User: How does a binder grip a site made of loops, where aromatic rings and prolines lie among exposed backbone groups and charged side chains? My target is a reactive intermediate/imine deaminase family protein from Burkholderiales.

Target: MKFIQTDKAPLPGGHYSQAVVAGGFIFVAGQLPFDAARPGHLAEGVGAQAMQALENVRHVLEAAGASMQHIVNATIFVTDMAHWPEVNRVYAQALKEHRPARTVAVSSQLHYGALVEVQVTAVLAAD

Starting nanobody: QVQLVESGGGLVQPGRSLRLSCAASGYTISDYTMAWYRQAPGKQRELVASISKDGGAYYADSVKGRFTISRDNGKNTVYLQMNSLKPEDTAVYYCNVAMSNYWGQGTQVTVSS

The predicted pose of the binder on its target:
């Protein structure tokens, strides 16, 4: 079992790792829309938050030796389904032609008042 | 160099109030989300409240309705008003720049008869 840490994604705010590699899979912790280069900065607006959360996912995957094309499952939390059309647009741009399994769920709150949080599972990259 | 200094902790009876302050230096808080965490003995540190740059607040369910977070960007300071204190609120309270390793030293709050 391998625990992933990178300074290119926000440091964990609690008792968890940015990702865990086990059994040929990469389990990425839910990414909040904070910018690691500006600690404490929460992106403003739902579109910008979706972009930042997905960038954080990408950085964690790259630290594990994988890419966005290796994602097999994505879970996207929003605080209001009215946010989903804009989040979906940003999500589709980030994944391009790649179509992993996907769940969208509403959460009444996300930590720090975030509007979007993204959790993914990926497969390890082949050599 | 970033420094966060908490103050205002103490021993109080159940049902009373305390106001915590977090003074920041070496870091201008005006554009950032600030947070209060607490850690009771033998427990993990938990998020209590946070406040965005625009004043939007998040509260853990255990404190909602009793605690109020606020900021004074002119004084580079964050506050936590704690009303209707319960023994379960006993902990060391820490100020933090959200999702960062910038932490204060903590201030002890003890709620007992």
């Amino acid at each position: 079992m391998k625990f992933i840490q990178t300074d290119k994604a926000p440091l964990p705010g609690g008792h968890y790792s940015q990702a865990v590699v086990a059994g040929g899979f990469i389990f990425v912790a839910g990414q909040l829309p904070f910018d690691a280069a500006r600690p404490g900065h929460l992106a403003e607006g739902v579109g910008a938050q979706a972009m930042q959360a997905l960038e954080n996912v990408r950085h964690v995957l790259e630290a594990a030796g994988a890419s966005m094309q290796h994602i097999v499952n994505a879970t996207i939390f929003v605080t209001d389904m009215a946010h989903w059309p804009e989040v979906n647009r940003v999500y589709a741009q980030a994944l391009k032609e790649h179509r992993p399994a996907r769940t969208v769920a509403v959460s009444s709150q996300l930590h720090y008042g975030a509007l979007v949080e993204v959790q993914v599972t990926a497969v390890l990259a082949a050599d | 160099q970033v420094q966060l200094v908490e103050s205002g902790g103490g021993l109080v009876q159940p049902g009373r109030s305390l106001r915590l302050s977090c003074a920041a230096s070496g870091y201008t808080i005006s554009d950032y989300t600030m947070a209060w965490y607490r850690q009771a003995p033998g427990k993990q540190r938990e998020l209590v409240a946070s406040i965005s740059k625009d004043g939007g607040a998040y509260y853990a369910d255990s404190v909602k309705g009793r605690f109020t977070i606020s900021r004074d960007n002119g004084k580079n300071t964050v506050y936590l008003q704690m009303n209707s204190l319960k023994p379960e609120d006993t902990a060391v309270y820490y100020c933090n720049v959200a999702m960062s390793n910038y932490w204060g030293q903590g201030t002890q709050v003890t709620v007992s008869s």

Model: It has to cover the greasy surfaces while giving any polar group it buries a partner. All structures and binding effects here are computed predictions, not measurements. Numbering runs sequentially along each chain, with no antibody scheme.

User: In the binder's CDR3, Ala98 rests against target Phe34 and Tyr112 and shares a backbone hydrogen bond with Gly40. Is glycine in place of Ala98 an upgrade or a downgrade?

Model: A large predicted downgrade, with no reliable binding pose. Losing the methyl group probably removes packing and loosens the loop.

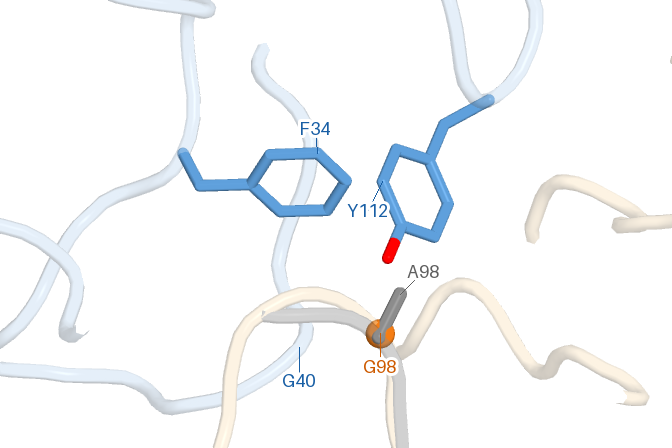
Glycine in place of Ala98, with the old side chain gray, the replacement orange, and target Phe34, Gly40 and Tyr112 blue. Dashes in these pictures mark polar contacts in a single prediction; the text counts only contacts that most of the models share.

User: Does asparagine in place of Ala98 undermine that same fit?

Model: Yes, severely in the prediction, which again settles on no pose. A larger, polar amide may not fit beside the two rings.

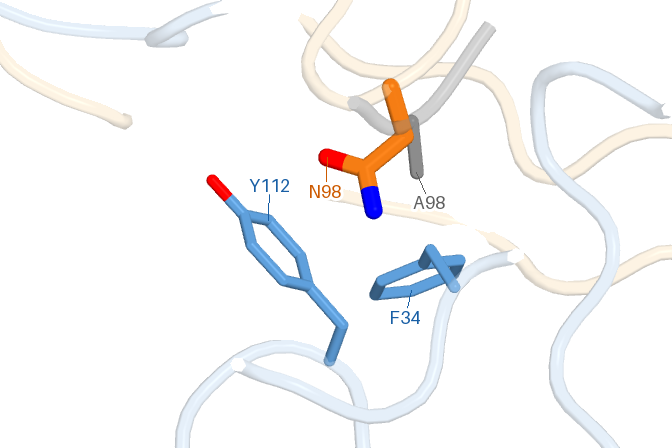
Asparagine in place of Ala98, with target Phe34 and Tyr112.

User: Tyr58 in CDR2 lies against target Gln109, His111 and Tyr112. Does leucine in its place weaken binding?

Model: No, predicted binding looks unaffected, and the starting design remains the current lead. Leucine only grazes that target loop, suggesting the ring is dispensable.

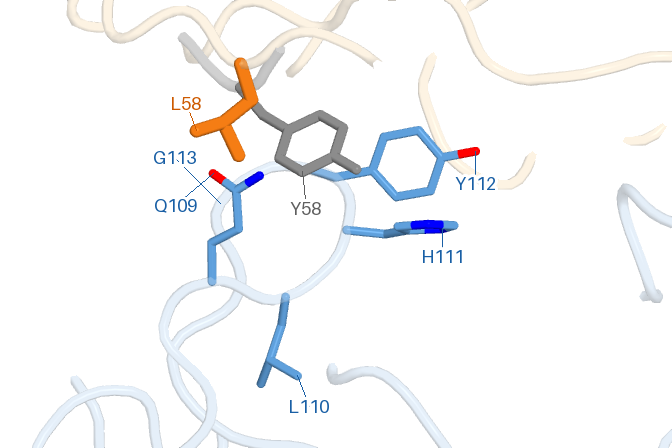
Leucine in place of Tyr58, with target Gln109 through Gly113.

User: Is binding enhanced by asparagine in place of Tyr58, histidine in place of Tyr59 and phenylalanine in place of Asn101? The backbone of binder Tyr59 hydrogen-bonds to target Gln109, and Asn101 in CDR3 touches target Leu11.

Model: No, it is predicted to be greatly diminished. This mutant has no dependable pose, and no single replacement can be blamed.

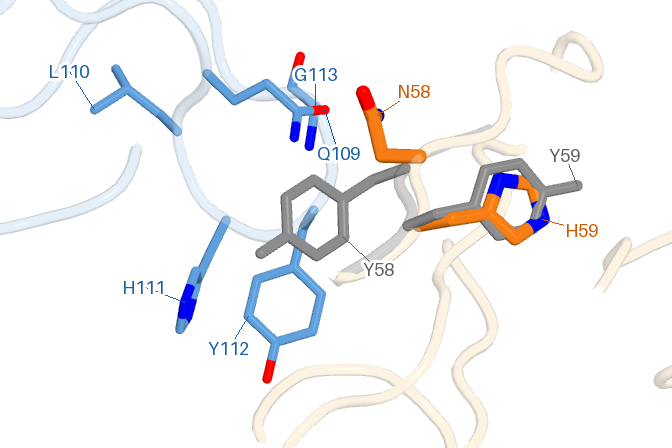
Asparagine and histidine in place of Tyr58 and Tyr59, laid onto the earlier pose beside target Gln109 through Gly113.

User: Met99 in CDR3 nestles among target Pro10, Phe34 and Tyr112. Does serine in its place help or hurt?

Model: It hurts predicted binding badly, leaving no convincing pose. Serine is probably too short and polar for this hydrophobic patch.

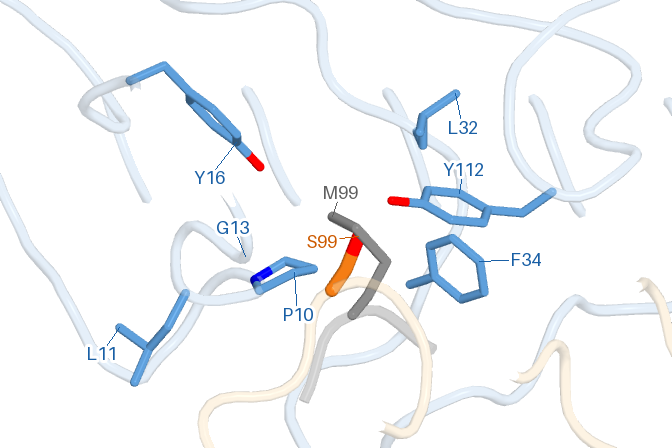
Serine in place of Met99, with target Pro10, Leu32, Phe34 and Tyr112.

User: In CDR1, take aspartate in place of Thr28, glutamate in place of Asp31 and valine in place of Thr33. Thr28 has no steady contact, Asp31 brushes target His41, and Thr33 meets target Phe34 and Tyr112. Upgrade or downgrade?

Model: A predicted upgrade, and this mutant becomes the current lead. Val33 keeps those contacts and a backbone bond to target Gly40, and adds target Leu42. The extra packing may contribute, but the three replacements are not separated.

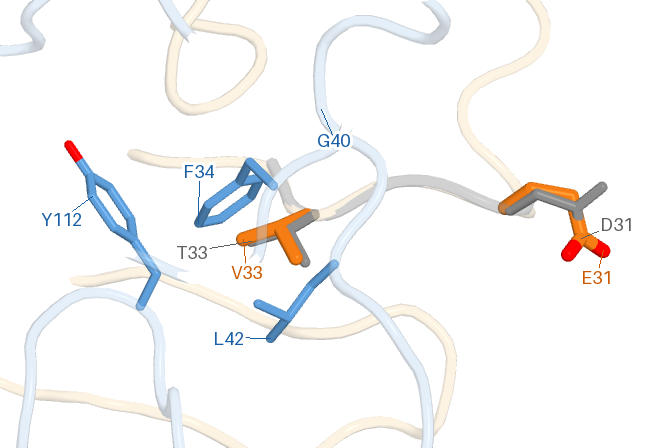
Valine in place of Thr33 and glutamate in place of Asp31, with target Phe34, Gly40, Leu42 and Tyr112.

User: Do asparagine in place of Tyr58 and glutamate in place of Met99, both beside target Tyr112, undermine the current lead?

Model: Yes, heavily, as modelled. Asn58 makes only faint contact, while Glu99 hydrogen-bonds to target Tyr112 but loses Pro10. Burying a charge in that patch is a likely cost.

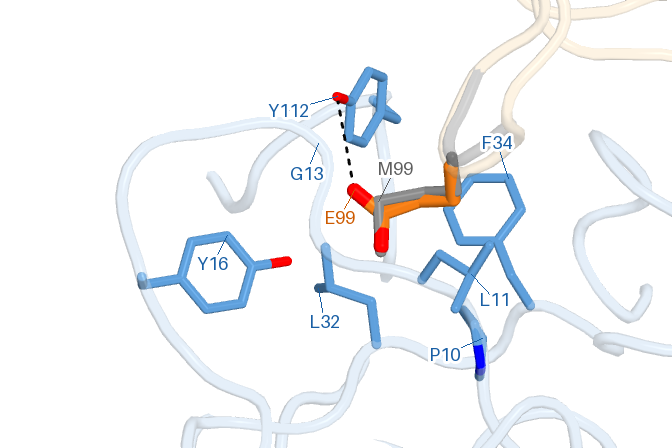
Glutamate in place of Met99, with target Pro10, Phe34 and Tyr112.

User: Tyr32 in CDR1 leans on target Gly40 and His41. Does valine in its place weaken binding?

Model: No, it strengthens predicted binding and is carried forward. Valine keeps both contacts, and binder Tyr27 gains packing against target Pro39. The smaller side chain may let CDR1 settle better.

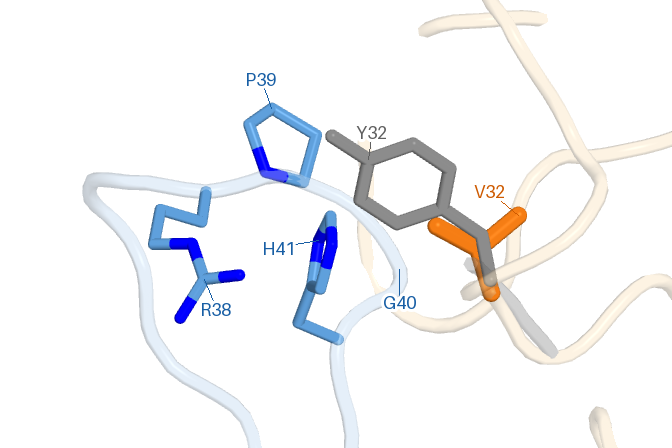
Valine in place of Tyr32, with target Arg38 through His41.

User: Is binding enhanced by tryptophan in place of Tyr27, tyrosine in place of Lys53 and threonine in place of Tyr59? Tyr27 hydrogen-bonds to the backbone of target Pro39, Lys53 in CDR2 forms a salt bridge with target Glu44, and Tyr59 now just skims target Gln109.

Model: No, it is expected to fall sharply. Trp27 keeps the packing without the hydrogen bond, and Tyr53 trades the salt bridge for a hydrogen bond. Either loss could matter.

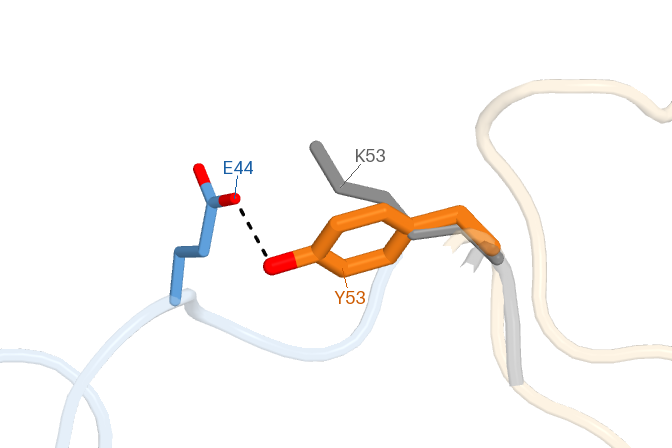
Tyrosine in place of Lys53, with target Glu44.

User: Binder Glu31 sits near the like charge of target Glu44. Does aspartate in its place help or hurt?

Model: Neither, by prediction, so Glu31 stays. The shorter acid avoids Glu44 and brushes target His41, suggesting the repulsion costs little.

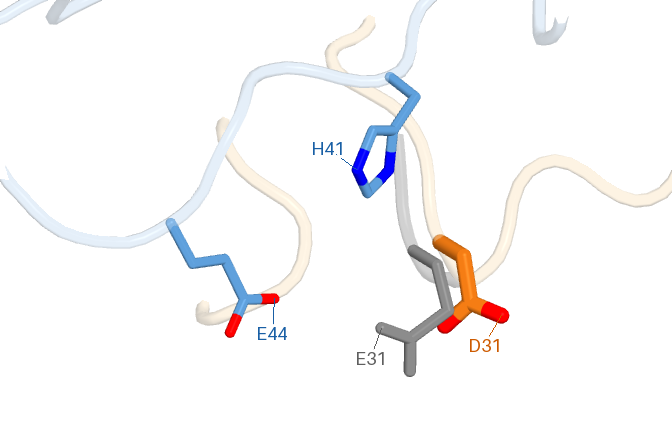
Aspartate in place of Glu31, with target His41 and Glu44.

User: Consider leucine in place of Ser50, phenylalanine in place of Tyr58 and aspartate in place of Ser100. Ser50 in CDR2 touches target Tyr112, Tyr58 touches target Gln109 and His111, and Ser100 in CDR3 touches target Pro39. Upgrade or downgrade?

Model: A steep predicted downgrade, without a trustworthy pose. Leucine might crowd target Tyr112, though the other replacements could also be responsible.

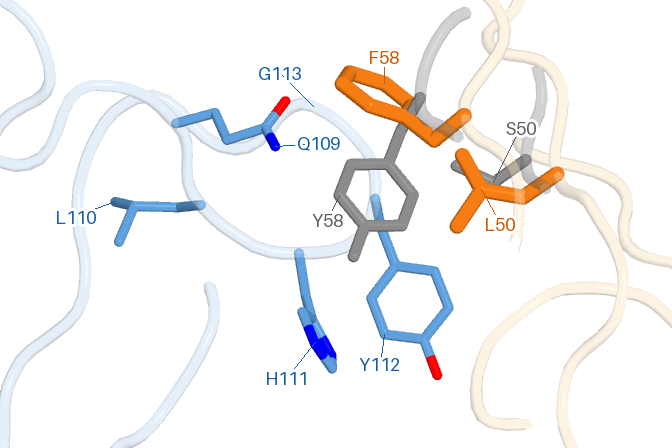
Phenylalanine in place of Tyr58 and leucine in place of Ser50, with target Gln109 through Gly113.

User: Do asparagine in place of Tyr27, arginine in place of Ser50 and valine in place of Lys53 undermine the hold on target Pro39, Tyr112 and Glu44?

Model: Yes, predicted binding is far poorer and no clear pose emerges. Three contact points change together, so the cause is unresolved.

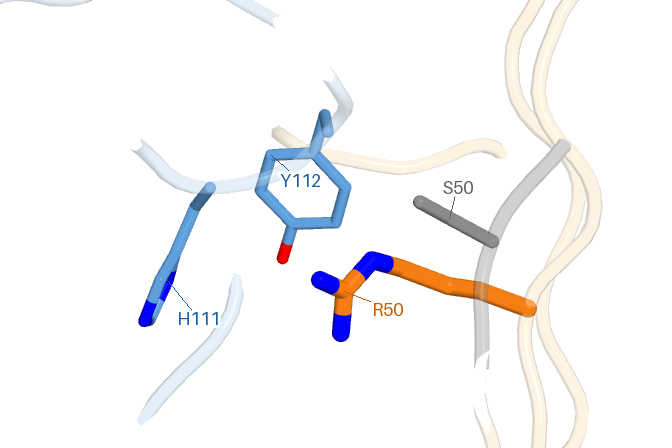
Arginine in place of Ser50, with target His111 and Tyr112.

User: Back at the patch of target Pro10, Phe34 and Tyr112, does tryptophan in place of Met99 weaken binding?

Model: Yes, it is predicted to. Tryptophan adds contacts with target Gln31 and Leu32 and a hydrogen bond to Tyr16, while binder Tyr37 loses its bond to target Gly13. The rigid ring may fit less comfortably than flexible methionine.

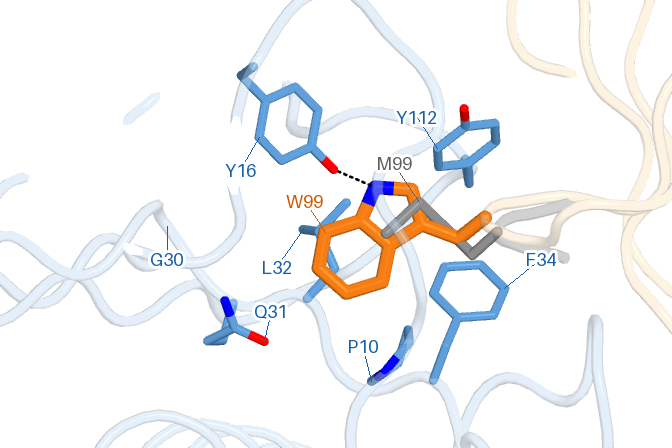
Tryptophan in place of Met99, with target Pro10, Tyr16, Gln31, Leu32, Phe34 and Tyr112.

User: Is binding enhanced by threonine in place of Val33 and asparagine in place of Tyr58? Val33 contacts target Phe34, Leu42 and Tyr112, and Tyr58 contacts target Gln109 and His111.

Model: Yes, enhanced in the prediction, making this mutant the current lead. Thr33 gives up Leu42, Asn58 hydrogen-bonds to the backbone of target Gly113, and framework Trp103 reaches target Gly13. The new bond may help, but neither replacement is isolated. Evidently Val33 is not essential, and Asn58's earlier poor showings may reflect the residues accompanying it.

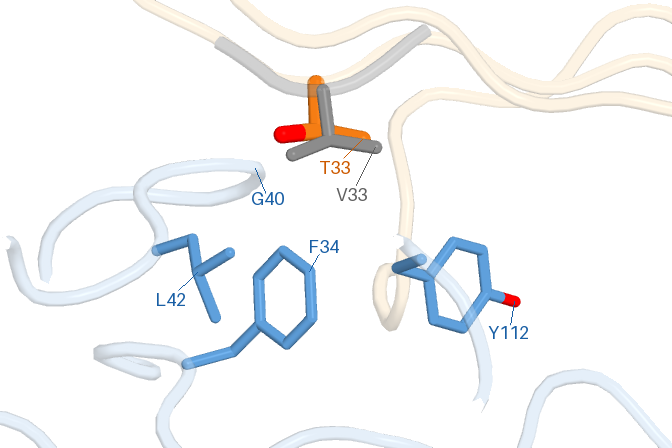
Threonine in place of Val33, with target Phe34, Gly40, Leu42 and Tyr112.

User: Binder Glu31 and Val32 now both touch target His41. Does aspartate in place of Glu31, with tyrosine in place of Val32, help or hurt?

Model: It hurts predicted binding greatly. Tyr32 adds target Pro39, but binder Thr33 loses target Phe34, and binder Met99 loses a backbone bond to target Leu11. Since Asp31 alone is neutral in an earlier mutant, the bulky tyrosine is the likelier cause.

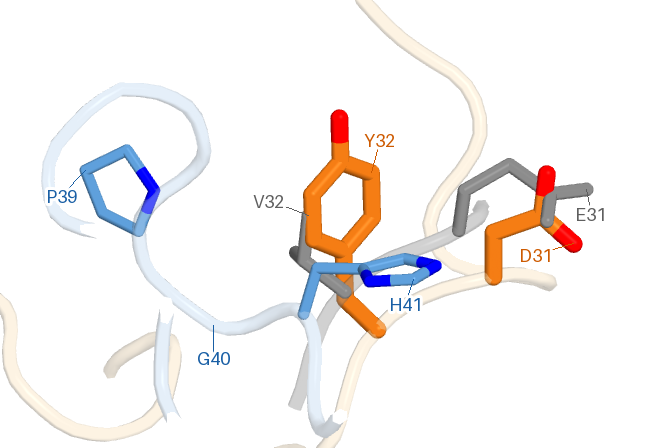
Tyrosine in place of Val32 and aspartate in place of Glu31, with target Pro39, Gly40 and His41.

User: On its own, is arginine in place of Ser50, against target Tyr112, an upgrade or a downgrade?

Model: A major computed downgrade. Arginine also reaches target His111, but binder Glu31 and Val32 lose their packing with target His41. The long, charged side chain probably shifts how the binder sits.

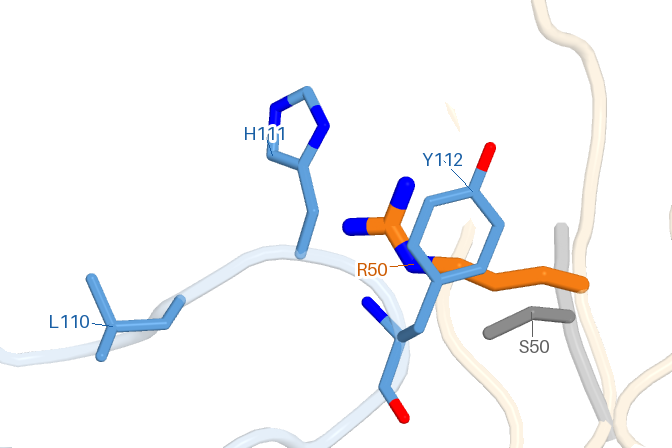
Arginine in place of Ser50, with target Leu110, His111 and Tyr112.

User: Binder Tyr27 and Asn58 hydrogen-bond to the target backbone at Pro39 and Gly113. Do phenylalanine in place of Tyr27 and methionine in place of Asn58 undermine the current lead?

Model: Yes, by a wide predicted margin. Phe27 has no steady contact, and Met58 lies against target Gln109 and Gly113. Neither side chain can donate a hydrogen bond, which plausibly explains the drop.

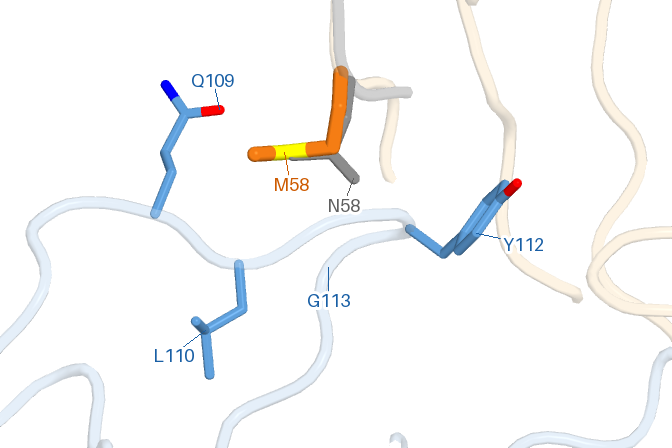
Methionine in place of Asn58, with target Gln109, Leu110, Tyr112 and Gly113.

User: Do leucine in place of Tyr27, aspartate in place of Tyr59 and glutamate in place of Asn101 weaken binding? The old residues respectively hold target Pro39, skim Gln109 and touch Leu11.

Model: Yes, modelled binding is weaker. Leu27 and Asp59 make no lasting contact, Glu101 only grazes target Leu11, and binder Asn58 loses its bond to target Gly113. Losing the Tyr27 hydroxyl may again contribute.

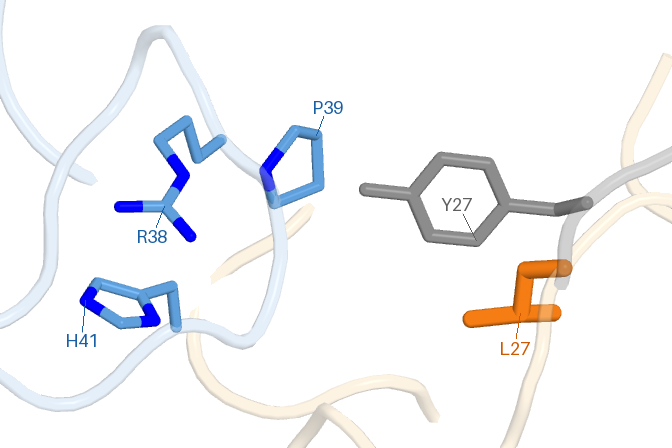
Leucine in place of Tyr27, with target Arg38, Pro39 and His41.

User: Which design is best overall?

Model: The current lead, with aspartate in place of Thr28, glutamate in place of Asp31, valine in place of Tyr32 and asparagine in place of Tyr58. It is predicted to bind far better than the start, with a confidently modelled interface.

Final nanobody: QVQLVESGGGLVQPGRSLRLSCAASGYDISEVTMAWYRQAPGKQRELVASISKDGGANYADSVKGRFTISRDNGKNTVYLQMNSLKPEDTAVYYCNVAMSNYWGQGTQVTVSS

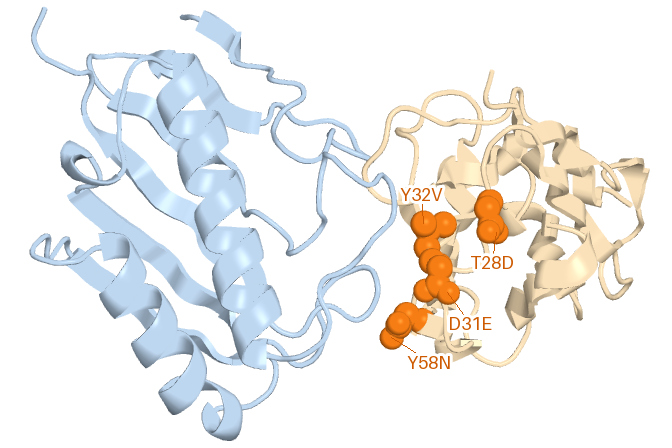
The final complex, with the target pale blue, the binder pale orange and side chains that differ from the start as orange spheres.

User: What does this target want from a binder?

Model: The predictions favor a snug, uncharged fit around target Phe34 and Tyr112. The binder supplies small Ala98, flexible hydrophobic Met99, threonine or valine at 33 and compact Ser50, with framework Tyr37 and Leu47 also meeting Tyr112.

Around that core, they favor valine over tyrosine at binder position 32, against target Gly40 and His41. They also appear to favor specific polar partners: Tyr27 for the backbone of target Pro39, Asn58 for the backbone of target Gly113, and Lys53 for target Glu44, although that evidence comes from combined replacements.

They argue against glycine or asparagine at 98, a short, charged or oversized residue at 99, and arginine at 50. A bigger side chain can touch more of this target and still lower predicted binding.